# Side-chain requirements of a minibinder against a bacterial DUF1844 domain-containing protein

The target, a DUF1844 domain-containing protein, has the sequence: MGLLFSIHTGALAALGDVPDPHSAETRPDLQVAKHSIDLLGVLKKKTQGNLDADEERLLDNILYDLRMRFVQLSAGKK

The starting minibinder, 67 residues long, has the sequence: SDDIPEVIEAIADILVKFLEGLKGGPPAAREAKRDALSSLNSLKSRVKSPKLRRFIQLFIEIVEEQL

Backbone model:
Amino acid sequence: MGLLFSIHTGALAALGDVPDPHSAETRPDLQVAKHSIDLLGVLKKKTQGNLDADEERLLDNILYDLRMRFVQLSAGKK
Amino acid sequence: SDDIPEVIEAIADILVKFLEGLKGGPPAAREAKRDALSSLNSLKSRVKSPKLRRFIQLFIEIVEEQL
């Protein structure tokens, strides 16, 4: 639970949606955002069947939200 | 150098083991935290790209904040 929250927050910061808690810089970093989304996708694959229902739902919601935000930002519509 | 997909896969493997250790109760969780930090630092030492090293450092800090 806490781990997924921290990863989500870091990815949102990389997209420019929240302040980055681990950096004084506030600029978006699409590489960090992309790497975070990729990591969460790999985590979903590796943990399939081993997470409880709340954890699976949270992970799926985070991935969907971040992927949609990343596509929008990558399209240059900001 | 650095192979971005392999680094991401390595981080994921470390985090999966950490999550499994968290289920074992407080002594197992503390050991899993030490193991995850050791593995992340080892991975970071093998990675040359400053941006990938910073990305790995993010997970070191996240794991340090757990427990």

The site is largely helical, with a hydrophobic patch formed by target Leu3, Ile7, Leu39, Val42 and Leu43. Binder helix 1 covers much of it with Ile8, Ile11, Ala12, Leu15 and Leu19, while its Glu9 and Asp13 form salt bridges with target Lys46. From binder helix 3, Phe55 lies against target His35 and Ser36, Phe59 against target Ile7 and Leu39, and Ile62 against target Ser6 and Ile7.

All structures and outcomes here come from a structure prediction model, and none is measured. Each design is made from, and compared with, the best sequence so far, termed the parent.

## 1. D13T+L15Y

Introduced into the binder, D13T+L15Y lowers the predicted affinity. Thr13 replaces the salt bridge to target Lys46 with a hydrogen bond, while Tyr15 meets target Leu3 and Leu43 as leucine does. Binder Lys23 also loses its hydrogen bond to the backbone of target Asn50. Either the missing charge or a bulky, polar ring in the hydrophobic patch could be responsible. The starting sequence remains the parent.

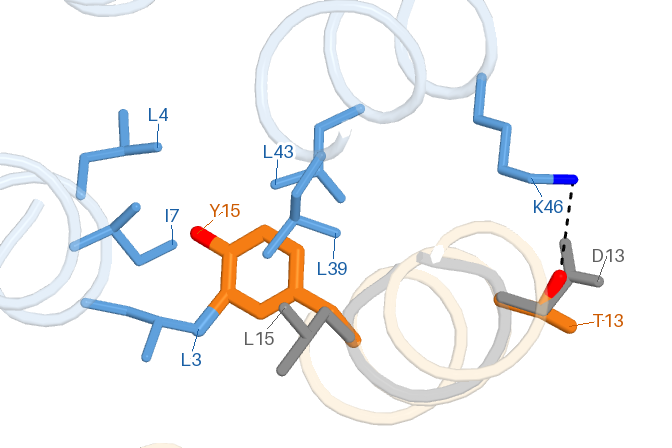
L15Y and D13T, with old side chains in gray, new ones in orange, and target residues including Leu3, Leu43 and Lys46 in blue. Each close-up shows one of several predicted models, with close polar atoms joined by dashes; a bond that most other predictions lack is treated as absent in the text.

## 2. L58K

The L58K variant is predicted to bind better and becomes the parent. Neither leucine nor lysine at this helix 3 position holds a lasting contact with the target, and the bond from binder Lys23 to target Asn50 disappears. The contacts in this model therefore do not explain the gain.

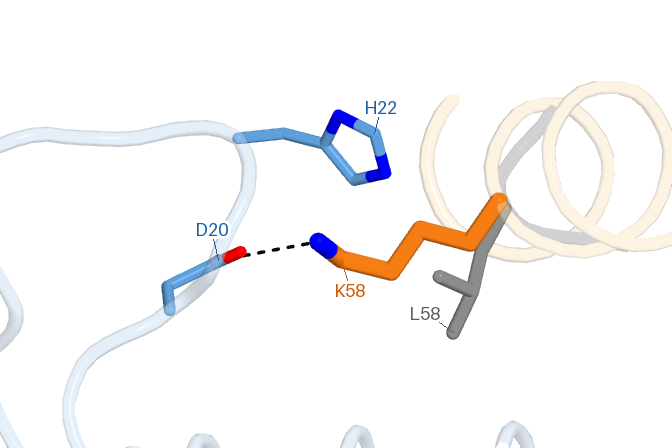
L58K, shown with target Asp20 and His22.

## 3. R54K

With R54K, modelled binding is essentially unaffected, and the parent stands. Although binder Arg54 pairs with target Asp29 in the starting complex, it has no stable partner in the parent, and lysine finds none either. Hydrogen bonds appear from binder Lys23 and Gln66 to the target backbone at Asn50 and Leu3, respectively, without evident benefit.

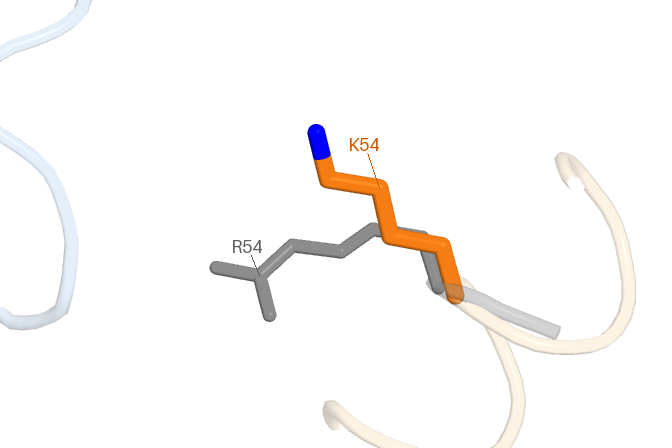
R54K, with no target residue near enough to be drawn.

## 4. E20K+K51P

Incorporating E20K+K51P is expected to boost affinity, and both swaps are carried forward. Binder position 20, in helix 1, has no consistent target contact before or after. In helix 3, Pro51 gives up the lysine's salt bridge to target Asp29, while the distant binder Gln66 settles against target Leu3 and hydrogen-bonds to its backbone. Proline often suits the beginning of a helix and might help position this one, but the contributions of the two swaps cannot be separated.

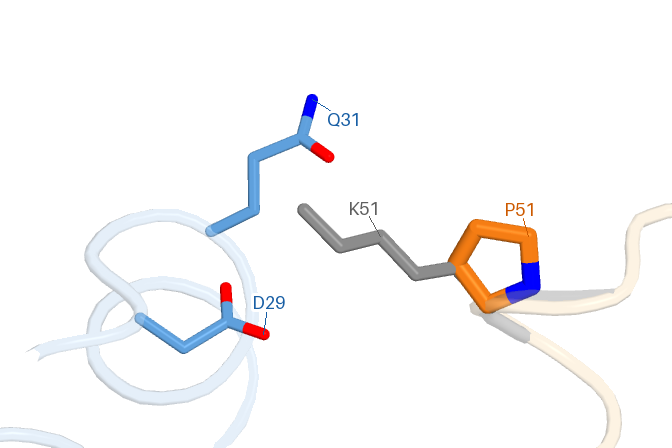
K51P, shown with target Asp29 and Gln31.

## 5. Q66M

Q66M yields a binder predicted to be far poorer than the parent. In the binder's C-terminal loop, methionine preserves neither the packing against target Leu3 nor the hydrogen bond to its backbone. Binder Phe55 and Ile62 also lose contact with target Val32 and Ile7, respectively. Since methionine resembles glutamine in length but lacks its amide, the result suggests that a polar anchor helps seat helix 3.

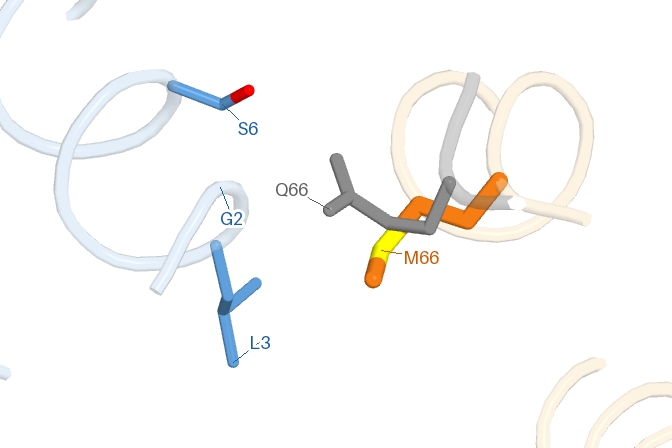
Q66M, shown with target Gly2, Leu3 and Ser6.

## 6. V16R+F55D

Once introduced, V16R+F55D severely compromises the computed affinity. In the parent, binder Val16 rests against target Lys46, and binder Phe55 against target Val32, His35 and Ser36. The variant cannot be placed reliably on the target, so its contacts are unknown. Arginine beside a lysine risks repulsion, and aspartate is costly to bury where a phenyl ring fits; either could disrupt the interface.

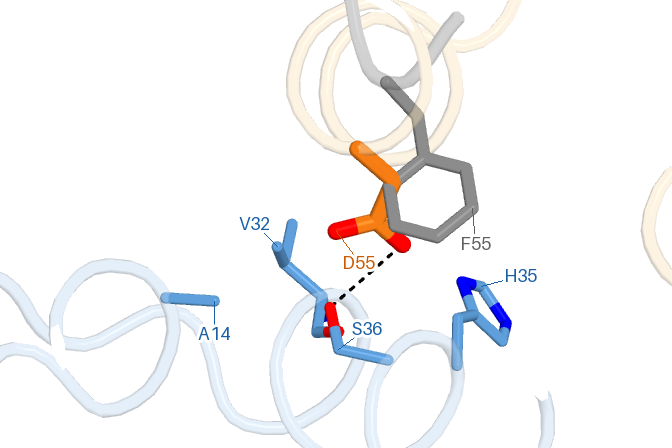
F55D, shown with target Ala14, Val32, His35 and Ser36.

## 7. L15I+I62S

The L15I+I62S variant is predicted to bind much worse and is dropped. Ile15 retains contact with target Leu3 and Leu43 and adds Leu39. Ser62, however, only grazes target Leu3 and Ser6, whereas isoleucine fits against Ser6 and Ile7. Binder Leu19 and the Gln66 hydrogen bond also release target Leu3. Lost hydrophobic bulk at position 62 seems the likelier cause, although the design does not isolate it.

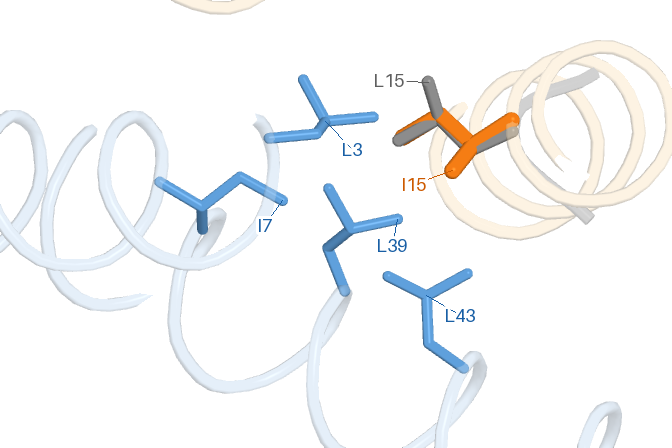
L15I, shown with target Leu3, Ile7, Leu39 and Leu43.

## 8. D13W+F55Q

In the case of D13W+F55Q, modelled binding suffers greatly. Trp13 lies against target Lys46 but cannot form a salt bridge. Gln55 hydrogen-bonds to target Ser36 in place of the phenyl ring's broad packing, and binder Gln66 disengages from target Leu3. Each swap reverses the chemistry of its position, and the new interactions apparently fail to compensate for the old.

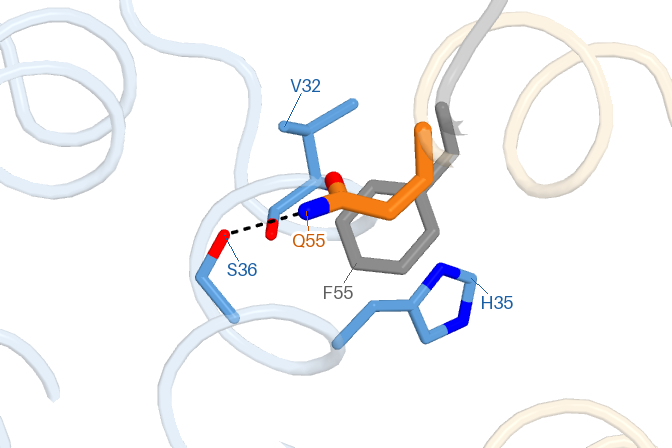
F55Q, shown with target Val32, His35 and Ser36.

## 9. F18Y+K23R

Incorporating F18Y+K23R is expected to reduce affinity sharply. In helix 1, Arg23 turns a marginal contact with target Glu55 into a salt bridge, while Tyr18 loses phenylalanine's faint contact with target Leu3. Binder Gln66 also leaves Leu3, and binder Phe55 leaves target Val32. These losses may reflect a shift of the binder's helices that outweighs the new ion pair.

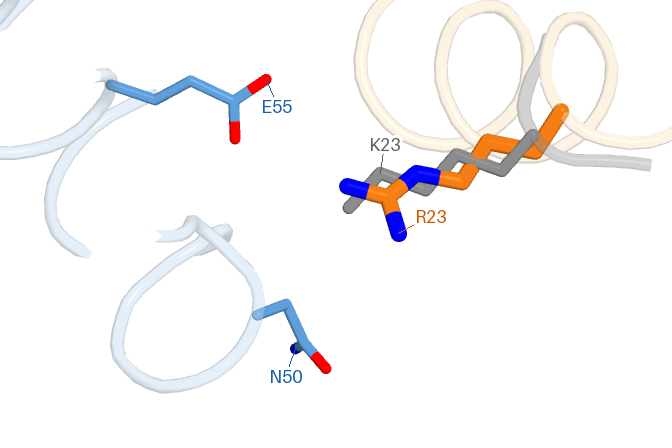
K23R, shown with target Asn50 and Glu55.

## 10. L15V+Q66Y

With L15V+Q66Y, the binder is predicted to be poorer than the parent. The shorter Val15 still reaches target Leu43 but no longer Leu3. Tyr66 covers target Gly2 and Leu3 and keeps the backbone hydrogen bond. The beginning of binder helix 3 gains contacts with target Asp29, Gln31 and His35, but binder Ile62 loses target Ile7. Thinner coverage of the hydrophobic patch is a plausible explanation.

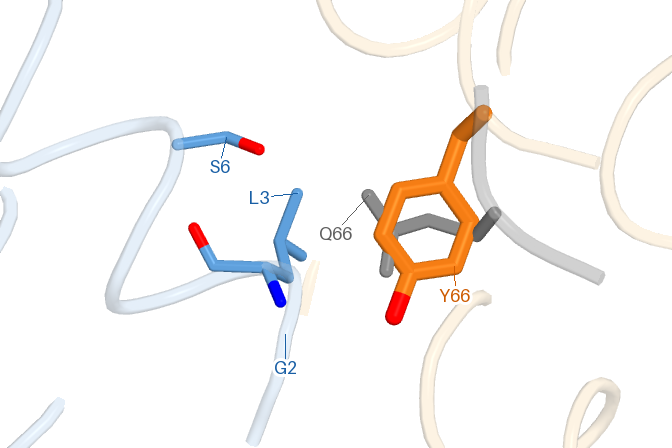
Q66Y, shown with target Gly2, Leu3 and Ser6.

## 11. R54K

Introduced into a parent that now includes Lys20 and Pro51, R54K leaves predicted affinity about the same and is not retained. Neither side chain engages the target persistently, which is consistent with a neutral exchange of positive charges. Binder Gln66 loses its packing against target Leu3 but keeps the hydrogen bond, suggesting that the bond may matter more.

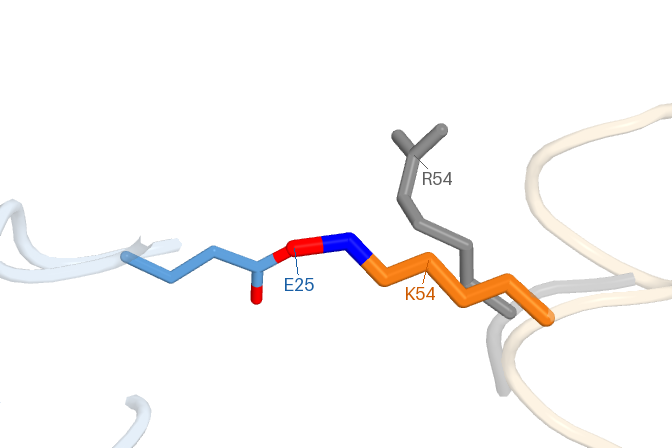
R54K, shown with target Glu25.

## 12. E9D+L19Q

The E9D+L19Q variant binds worse in the model and is set aside. Asp9 preserves the salt bridge to target Lys46 but lacks the longer glutamate's packing, and polar Gln19 merely brushes target Leu3, which leucine covers. Binder Ile62 and Gln66 lose target Ile7 and Leu3, respectively. Contacts gained by binder Leu52, Arg54 and Phe55 appear insufficient to offset this loosening.

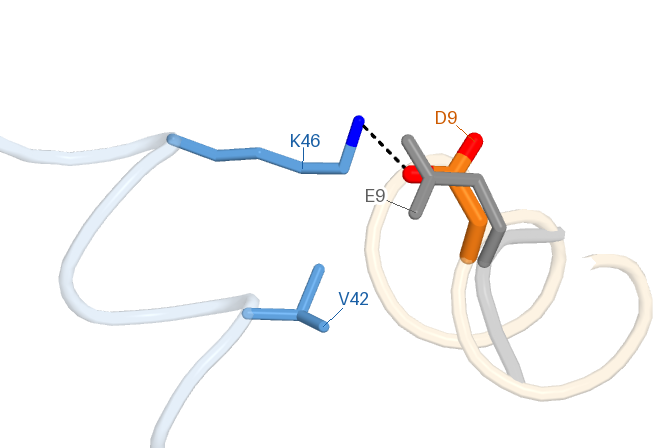
E9D, shown with target Val42 and Lys46.

## 13. L19Y+F55L

With L19Y+F55L, predicted binding improves, and this design becomes the parent. Where Leu19 contacts target Leu3, Tyr19 lies against target Leu51 and Glu55 and hydrogen-bonds to the latter. A ring bearing a hydroxyl suits such a mixed surface. Leu55 relinquishes target Val32 but maintains packing against His35 and Ser36. Nearby, binder Pro51 and Leu52 meet target Gln31 and His35, and binder Arg54 pairs with target Asp29. The smaller leucine may let helix 3 sit closer, though neither swap can be credited alone.

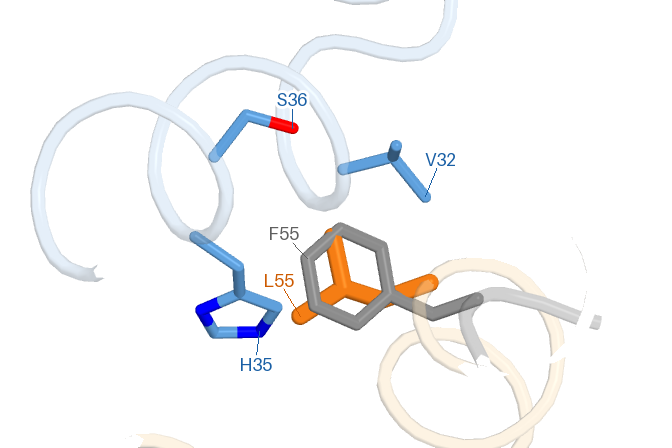
F55L, shown with target Val32, His35 and Ser36.

## 14. Q66M

Incorporating Q66M into the new parent is expected to reduce affinity greatly. Here Gln66 hydrogen-bonds to target Ser6 as well as to the Leu3 backbone. Methionine retains the packing against Leu3 but makes neither bond, and binder Ile62 again loses target Ile7. A large penalty in two different parents strengthens the inference that nonpolar contact alone is inadequate at position 66.

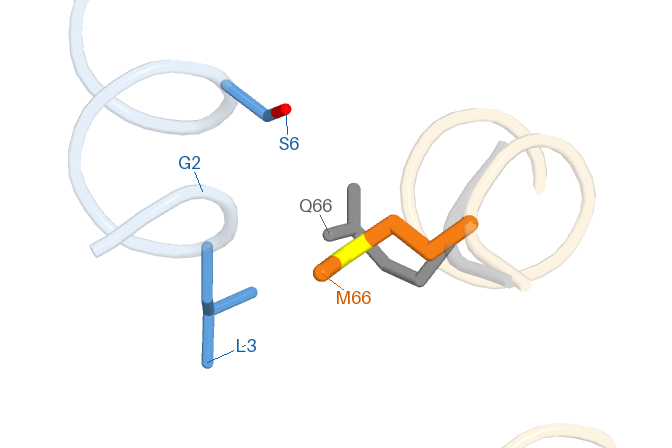
Q66M, shown with target Gly2, Leu3 and Ser6.

## 15. D13Q+F18M

D13Q+F18M gives a binder computed to be much weaker than the parent. Neutral Gln13 loses the salt bridge and scarcely reaches target Lys46. Met18 only skims target Leu3, against which Phe18 packs in this parent. Binder Gln66 also loses Leu3, and binder Ile62 loses target Ile7. The missing charge, the missing ring or both may account for the decline.

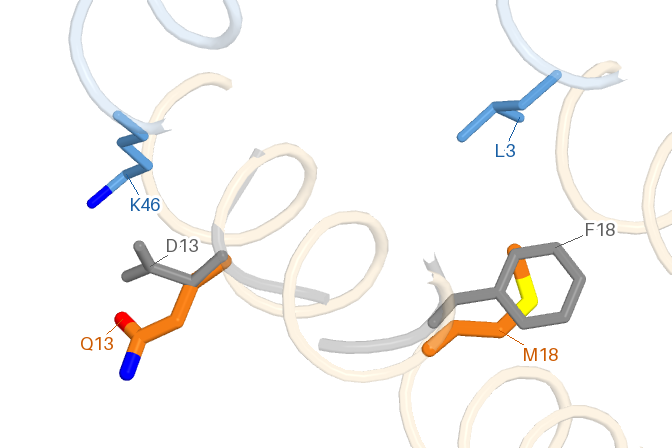
D13Q and F18M, shown with target Leu3 and Lys46.

## 16. I11V+I62E

Introduced together, I11V+I62E strongly compromises predicted affinity. Val11 keeps the contact with target Leu39, whereas Glu62 trades packing against target Ser6 and Ile7 for a hydrogen bond to Ser6. In binder helix 1, Leu15 shifts from target Leu43 to Leu3, Phe18 loses target Leu3, and Tyr19 loses target Leu51. A carboxylate beside the hydrophobic patch is the more probable culprit, but the smaller valine may contribute.

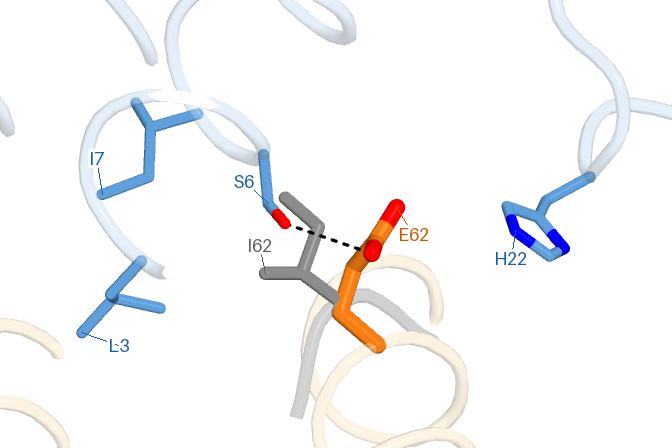
I62E, shown with target Leu3, Ser6, Ile7 and His22.

## The resulting binder

The best design overall is design 13, which carries L19Y+E20K+K51P+F55L+L58K and is predicted to bind far better than the starting minibinder.

Its sequence is: SDDIPEVIEAIADILVKFYKGLKGGPPAAREAKRDALSSLNSLKSRVKSPPLRRLIQKFIEIVEEQL

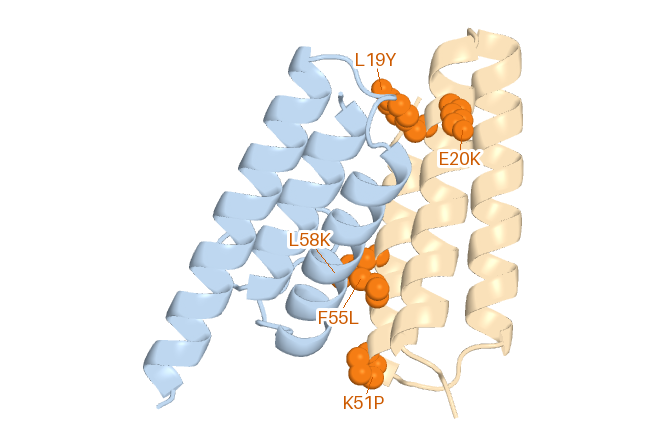
The whole final complex, with the target in pale blue, the binder in pale orange, and side chains that differ from the start as orange spheres.

The interface is modelled with confidence. Binder Lys58 now forms a salt bridge with target Asp20, a possible rationale for L58K that is not apparent in design 2. Binder Glu65 hydrogen-bonds to target Ser6, and binder Glu61 rests against target His22, although close to the like charge of target Asp20.

## What the target favors

The predictions favor a nonpolar core, with binder Ile8, Ile11, Ala12, Leu15, Phe18, Phe59 and Ile62 covering the target's hydrophobic patch, and leucine or phenylalanine at binder position 55 against target His35 and Ser36. Around it, they favor acidic residues at binder positions 9 and 13 facing target Lys46, Tyr19 reaching target Leu51 and Glu55, and Lys58 near target Asp20. Binder position 54 accepts either arginine or lysine, while Lys20 and Pro51 are supported only as a pair. The clearest single requirement is at binder position 66, where glutamine can hydrogen-bond to the backbone of target Leu3.

The predictions argue directly against methionine at position 66. On the less specific evidence of paired swaps, they also discourage polar or charged residues at binder positions 55 and 62, removal of the charge at 13, and the replacements tried for Leu15 and Phe18. In these models, a new hydrogen bond or salt bridge tends to accompany a gain only when the hydrophobic core and the C-terminal anchor are preserved.